# Mutating an antibody against a plasmid stabilization system protein

The target is a plasmid stabilization system protein from Cyanobacteriota: MILQAGLIVKIRISRSANKFLEKLDANSRKSVLTKIGILKTCLETQNVYPPEELDIKKLKGELKGFSRIRVGKMRVIFEIGKETDQIFIYEINFRGNIYD

The starting antibody Fv, with heavy (HC) and light (LC) chains each numbered sequentially: VH: QVQLQESGAGLVKPSETLSLTCGVAGGSFEDQQDSWIRQPPGKGLEWIGEIRFGGRTFYNPSLKSRVTISVDTSKSQFSLKLSSVTAADTAVYYCARSDEEISIFSAFDYWGQGTLVTVSS VL: DIQMTQSPSILSASVGDRVTITCRASQSSTIVIAWYQQKPGKAPTLVIYDDDKLASGVPSRFSGTESGTEFTLTISSLQPDDFATYYCQQRTLLSATFGQGTKLEIK

This is the structural model for those sequences.
Amino acid sequence: MILQAGLIVKIRISRSANKFLEKLDANSRKSVLTKIGILKTCLETQNVYPPEELDIKKLKGELKGFSRIRVGKMRVIFEIGKETDQIFIYEINFRGNIYD
Amino acid sequence: QVQLQESGAGLVKPSETLSLTCGVAGGSFEDQQDSWIRQPPGKGLEWIGEIRFGGRTFYNPSLKSRVTISVDTSKSQFSLKLSSVTAADTAVYYCARSDEEISIFSAFDYWGQGTLVTVSS
Amino acid sequence: DIQMTQSPSILSASVGDRVTITCRASQSSTIVIAWYQQKPGKAPTLVIYDDDKLASGVPSRFSGTESGTEFTLTISSLQPDDFATYYCQQRTLLSATFGQGTKLEIK
């Protein structure tokens, strides 16, 4: 019996987030990509409680509807598509950026 | 390839609502980012707002209280309404589309030819 | 909000000159810039995207560079077709912002 799962989650990365990733050292870039990968896997297995290590927080105010993952001193701003089949990575930056 | 064309009334009375439609030919409405941009005569470009895939809208803070952008995928159109217009809203209005193959926040790849809207006193 | 300050406002130059137009972001956040050319009575057309990539059909005399919060459009040998107004543009999560424009005129 196949559950409705077989869900493939697509990662969509903004040009500015990709530029940030390209400028990181290899270890920092791997850390960010690893946490994005964990979120992807969580959604593909339809897990209700994402792993605590992601440290996900829903944002408020003008950023309501967006969420963030913390990676050391970095923050990944993202949104999950309405069909839960896409993750939109909008921004990656250091703490204290224009969205703090 | 993708072609955009603005349409709507070119003359609007003060305090009324400016209403424009952008027809889209040759493109899809699955992953698009569709914007309205205006240019007062002799002045620079001003982004008004956009509607992104999934229907979420974002507006220039200076205009946010007066702007509504919507999409009608069955007609391959997206629209602008700007309420309570004044002479300061006289401008050439452009619709524009960002190419969305794999990235978000791309440049405006496609532009309509623009339409002048005059707000008469 | 990130402000984009473009300079100069007007640039007079001759065919064959090397010209440089600068756009400066008000904050040091990582952003991506596009450049547009606009001729009188026409819609803008994309010249450079992603800071330094040529749009389709744009001559190789156009180039873009980035250093911190400063972004530069360079035309290496100005041609008659290049006299126009140029705008830089960026997007944030919530908005898009254009520079105020640089009019490139015949000297």

All structures and binding outcomes here come from computation, not from experiment.

## Design 1

Problem: What follows from mutating LC aspartate 50 to arginine?

Solution: The design is predicted to bind far worse than the starting antibody, our first reference. LC Asp50, in CDR-L2, forms a salt bridge with target Arg15. The mutant has no reliable placement, plausibly because attraction becomes repulsion.

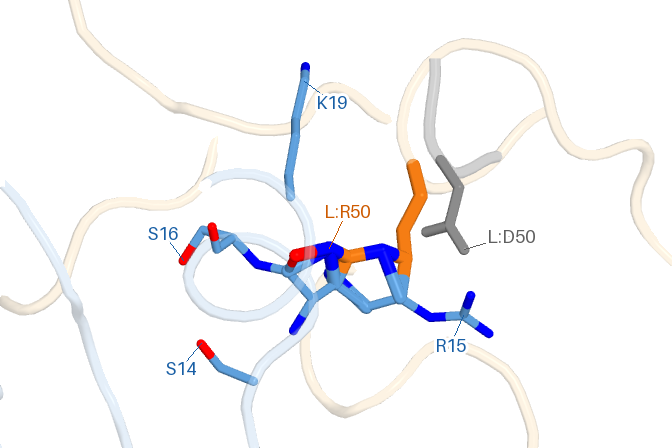
LC aspartate 50 to arginine near target Arg15, with the old side chain gray, the new orange and target residues blue. Here and below, any dashes link polar atoms that lie close in one sampled model; some don't hold up in repeat predictions, and the text doesn't count them.

## Design 2

Problem: How does HC arginine 56 to leucine fare?

Solution: It is expected to reduce affinity sharply. HC Arg56, in CDR-H2, pairs with target Glu79, hydrogen-bonds to the Lys64 backbone and rests against Phe66. Leucine's side chain can make neither polar interaction, which may explain why no dependable complex emerges.

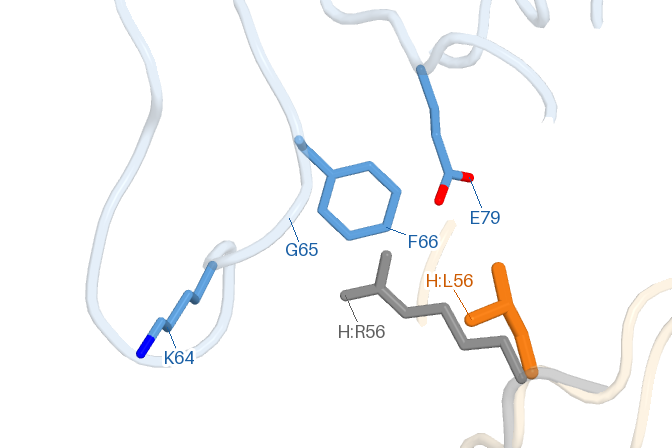
HC arginine 56 to leucine, overlaid on the reference pose near target Lys64, Phe66 and Glu79.

## Design 3

Problem: What if we combine HC phenylalanine 58 to valine, HC glutamate 100 to methionine, HC isoleucine 104 to tyrosine and LC threonine 30 to proline?

Solution: The modelled interaction gets weaker. HC Ile104, in CDR-H3, lies along target Arg12 through Arg15, Phe88 and Tyr90; the bulkier tyrosine keeps only Phe88. HC Val58 and Met100 lose steady contact, and LC Pro30 leaves target Lys19. No single mutation can be blamed.

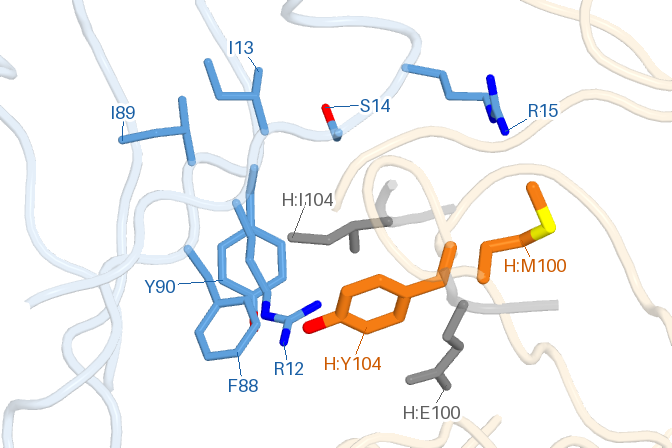
HC isoleucine 104 to tyrosine and glutamate 100 to methionine near target Arg12 and Phe88.

## Design 4

Problem: What does HC phenylalanine 105 to tryptophan do?

Solution: It underperforms in silico. Tryptophan keeps target Ser14 and Tyr90 and adds Phe88, but neighbouring HC Ile104 loses Ser14, Tyr90 and its backbone hydrogen bond to Arg15. The larger ring seems to crowd its neighbour.

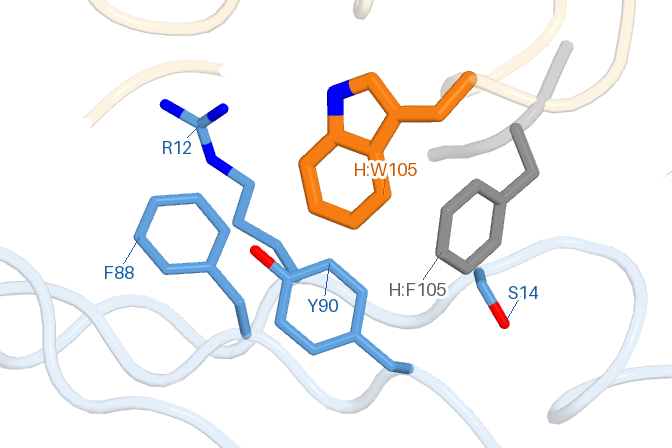
HC phenylalanine 105 to tryptophan beside target Ser14, Phe88 and Tyr90.

## Design 5

Problem: How about HC glutamate 100 to isoleucine, HC serine 106 to aspartate, LC leucine 93 to methionine and LC leucine 94 to tyrosine?

Solution: The set is predicted to be damaging. HC Asp106 gains a salt bridge to target Arg15 while LC Asp50 loses its own, suggesting competition. In CDR-L3, Met93 trades target Leu63 and Tyr99 for Ile77 and Glu91, and LC Tyr94 loses target Glu62.

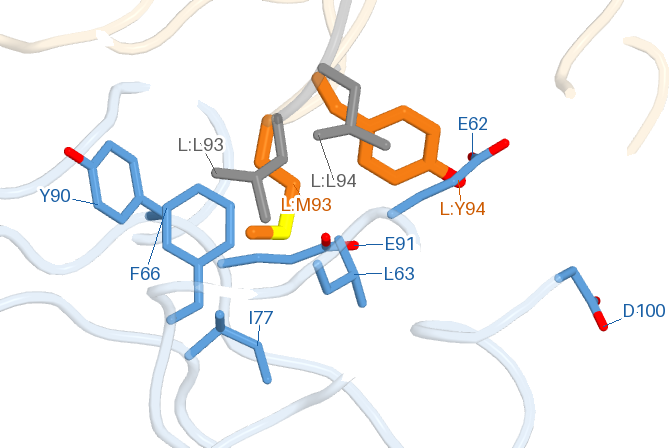
LC leucine 93 to methionine and leucine 94 to tyrosine near target Leu63, Phe66 and Tyr90.

## Design 6

Problem: Does LC threonine 30 to serine matter?

Solution: It is expected to reduce affinity. LC Thr30, in CDR-L1, nestles against target Lys19 and Phe20, probably helped by its methyl group. Serine touches Ser16 instead, and LC Glu66 loses its salt bridge to target Lys23.

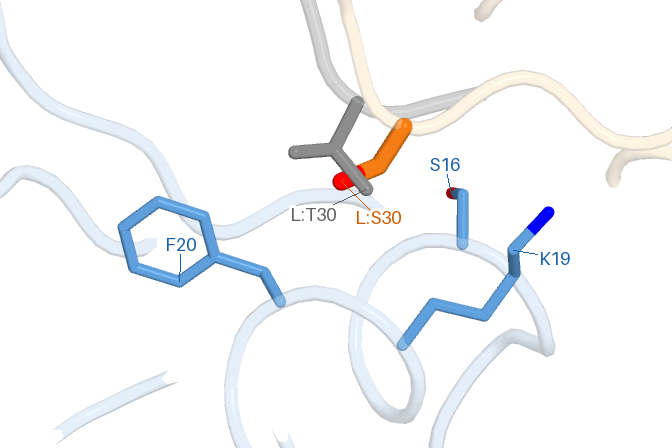
LC threonine 30 to serine beside target Ser16, Lys19 and Phe20.

## Design 7

Problem: What comes of HC phenylalanine 58 to histidine, HC glutamate 100 to threonine, LC threonine 30 to asparagine and LC isoleucine 31 to lysine?

Solution: This design outperforms in silico and becomes the reference, carrying all four mutations forward. LC Asn30 retains target Lys19 and Phe20, adding a hydrogen bond to Lys23 and a backbone one to Ser16. The other three keep their contacts.

The pose also shifts. HC Asp31 leaves target Arg12 for Lys82 and Phe88, and HC Ile104 loses its backbone bond to target Arg15. Asparagine's amide may help, but its contribution is not isolated.

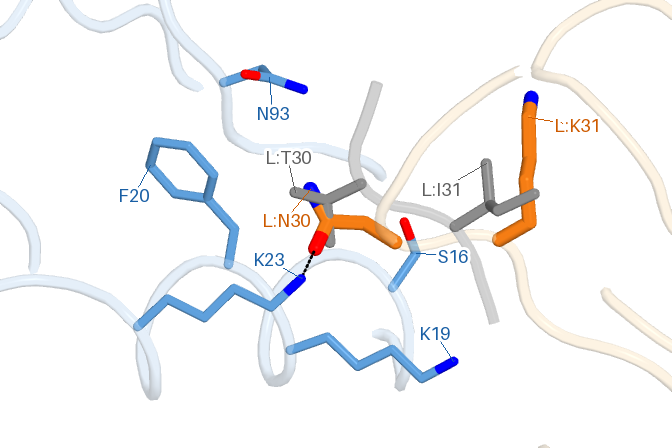
LC threonine 30 to asparagine and isoleucine 31 to lysine near target Lys19, Phe20 and Lys23.

## Design 8

Problem: What should we expect from HC glutamate 30 to tryptophan, HC arginine 52 to valine, LC asparagine 30 to phenylalanine and LC lysine 31 to glutamate?

Solution: The mutant is predicted to bind worse than the new reference. HC Trp30 replaces a like-charge encounter with target Glu83 by packing, and LC Glu31 keeps its backbone bond. However, HC Val52 gives up a salt bridge to target Glu79 and a hydrogen bond to Tyr90, while LC Phe30 merely leans on target Lys23. These polar losses may outweigh the added packing.

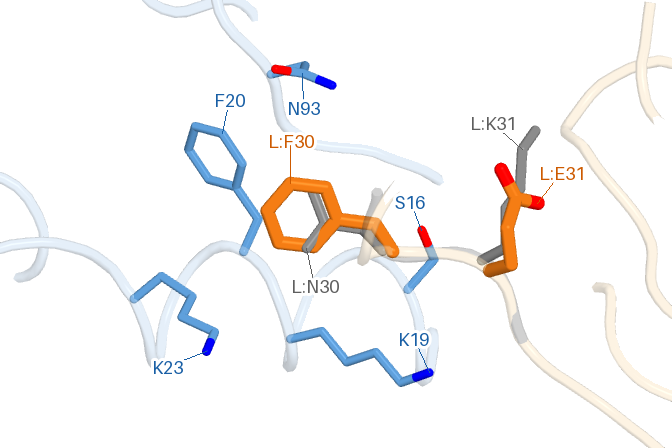
LC asparagine 30 to phenylalanine and lysine 31 to glutamate near target Lys19 and Lys23.

## Design 9

Problem: How do HC phenylalanine 53 to glutamate, HC arginine 56 to glycine, LC aspartate 51 to alanine and LC leucine 94 to arginine fare together?

Solution: They are predicted to be severely damaging, leaving the placement uncertain. The salt bridges from HC Arg56 to target Glu79 and from LC Asp51 to target Arg15 and Lys19 become impossible. Charges also replace hydrophobic packing at HC 53 and LC 94. Any of these could contribute.

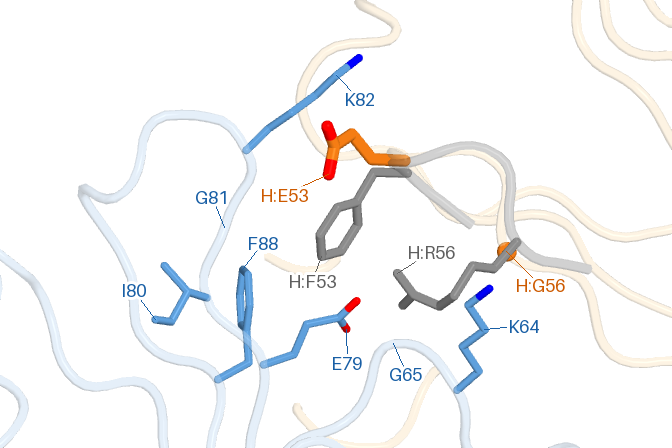
HC phenylalanine 53 to glutamate and arginine 56 to glycine, overlaid on the reference pose near target Glu79 and Phe88.

## Design 10

Problem: What about HC phenylalanine 53 to aspartate, HC arginine 56 to glycine, HC isoleucine 104 to valine and LC valine 32 to tyrosine?

Solution: The modelled interaction gets much weaker, with no trustworthy structure. Removing HC Arg56 while placing an acid near target Glu79 is a plausible cause. The other mutations resize side chains that touch target Arg12 and Ile13 (HC 104) or Arg15 and Ser16 (LC 32).

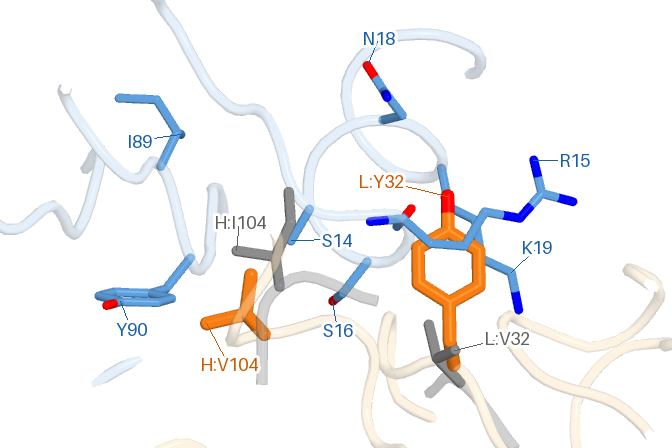
HC isoleucine 104 to valine and LC valine 32 to tyrosine, overlaid on the reference pose near target Arg15 and Ser16.

## Design 11

Problem: What is the effect of LC leucine 93 to tyrosine?

Solution: It is expected to reduce affinity greatly. Tyrosine keeps the hydrophobic patch of target Leu63, Phe66, Ile77 and Tyr90 and adds Glu91. Elsewhere, LC Leu94 loses target Glu62, and HC Asp31 loses target Lys82 and Phe88. Extra bulk may unseat the antibody, though the contacts hardly explain so large a drop.

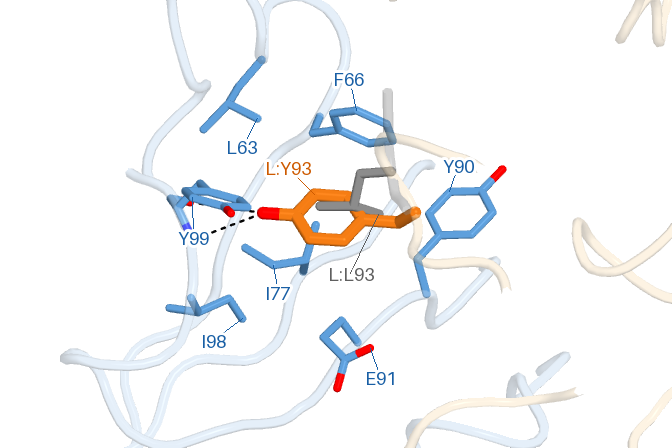
LC leucine 93 to tyrosine among target Leu63, Phe66, Ile77 and Tyr90.

## Design 12

Problem: What happens next door, with LC leucine 94 to isoleucine?

Solution: The mutation is predicted to be advantageous and joins the reference. Isoleucine stays against target Glu62 but no longer touches Leu63. Its different branching may suit the loop; the contacts alone do not explain the gain.

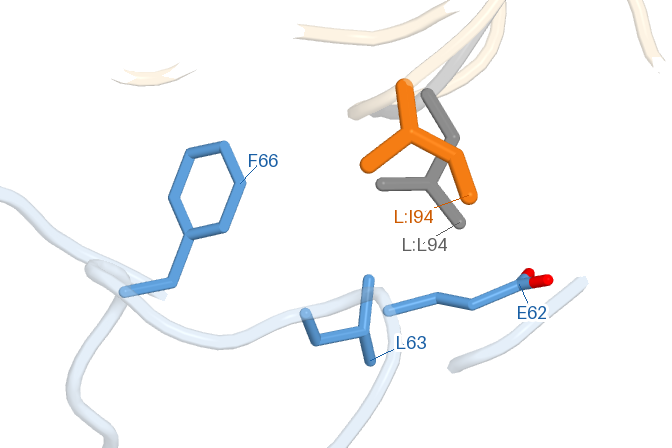
LC leucine 94 to isoleucine beside target Glu62 and Leu63.

## Design 13

Problem: Does HC glutamate 101 to arginine matter?

Solution: It is predicted to be tolerated, faring about the same, and is not kept. This CDR-H3 glutamate has no stable partner, and arginine only grazes target Arg12. Gains and losses elsewhere appear to balance.

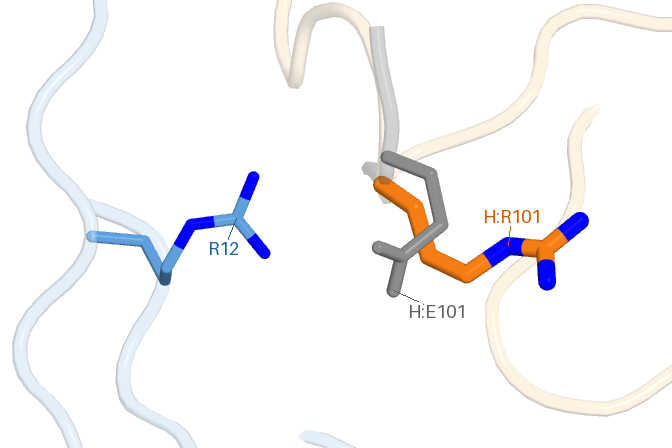
HC glutamate 101 to arginine near target Arg12.

## Design 14

Problem: What results from HC arginine 52 to phenylalanine, HC arginine 56 to aspartate, LC glutamine 27 to asparagine and LC valine 32 to glutamine?

Solution: The design underperforms badly in silico and cannot be placed reliably. Target Glu79 loses both arginine partners and would face an aspartate, a likely cause. LC Val32 touches target Arg15, so its replacement may also count; LC Gln27 has no lasting contact to lose.

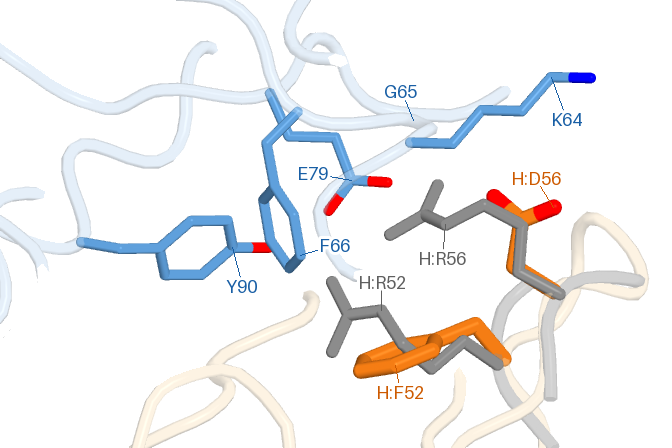
HC arginine 56 to aspartate and arginine 52 to phenylalanine, overlaid on the reference pose near target Phe66 and Glu79.

## Design 15

Problem: Where do HC phenylalanine 53 to leucine, LC glutamine 27 to valine, LC aspartate 50 to glycine and LC aspartate 52 to phenylalanine lead?

Solution: The mutant is predicted to bind far worse, with no settled geometry. In the reference, LC Asp50 lies against target Arg15 and LC Asp52 supplies the salt bridge, while HC Phe53 covers target Glu79, Gly81 and Phe88. Disturbing either site could be responsible.

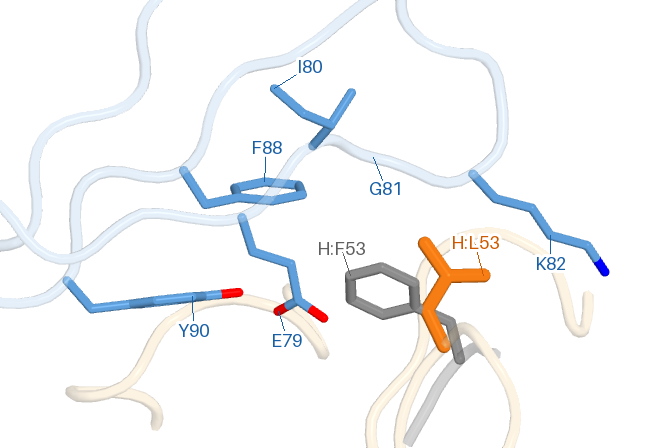
HC phenylalanine 53 to leucine, overlaid on the reference pose near target Glu79, Gly81 and Phe88.

## Design 16

Problem: How does LC valine 32 to aspartate fare?

Solution: The modelled interaction weakens. Aspartate touches target Arg15 without forming a salt bridge and hydrogen-bonds to the Ser16 backbone. Meanwhile LC Asn30 loses target Lys19, Phe20 and Lys23, which apparently costs more than the new bond returns.

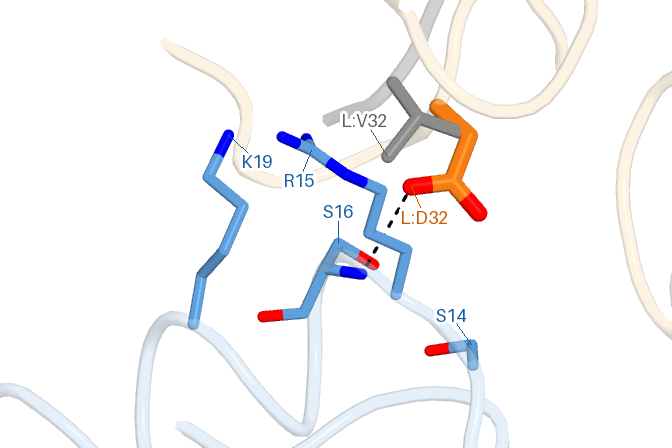
LC valine 32 to aspartate beside target Arg15, Ser16 and Lys19.

## What the predictions favor

Design 12 is the best overall, predicted to bind far better than the start: VH: QVQLQESGAGLVKPSETLSLTCGVAGGSFEDQQDSWIRQPPGKGLEWIGEIRFGGRTHYNPSLKSRVTISVDTSKSQFSLKLSSVTAADTAVYYCARSDTEISIFSAFDYWGQGTLVTVSS VL: DIQMTQSPSILSASVGDRVTITCRASQSSNKVIAWYQQKPGKAPTLVIYDDDKLASGVPSRFSGTESGTEFTLTISSLQPDDFATYYCQQRTLISATFGQGTKLEIK

It carries HC His58 and Thr100 with LC Asn30, Lys31 and Ile94.

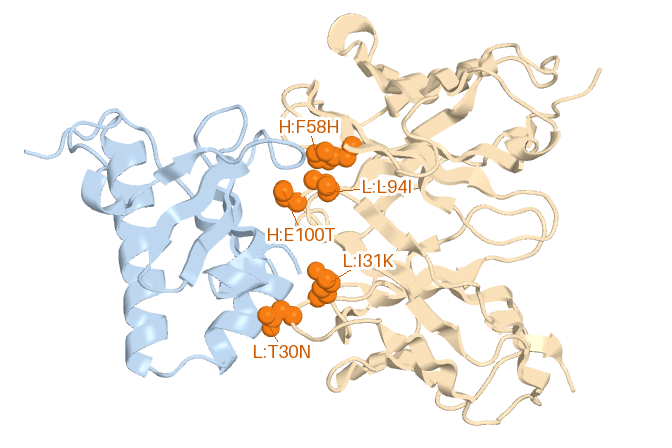
The final complex, with the target pale blue, the binder pale orange and side chains differing from the start as orange spheres.

The predictions favor complementary charges at two sites: arginines at HC 56 and probably HC 52 facing target Glu79, and aspartates at LC 50 to 52 facing target Arg15 and Lys19. Every design that removes one of these fares worse, although only HC 56 and LC 50 are tested alone.

Hydrophobic positions appear to need the right size. The best design keeps HC Phe53 on target Phe88, HC Ile104 and Phe105 on target Tyr90, and LC Leu93 in the patch around target Phe66, with isoleucine preferred at LC 94. Along the target helix, the favored arrangement has valine at LC 32 and a side chain at LC 30, such as asparagine, that both packs and hydrogen-bonds.

The predictions disfavor tryptophan at HC 105, tyrosine at LC 93, serine at LC 30 and aspartate at LC 32. Each makes a new contact while other binder residues lose theirs.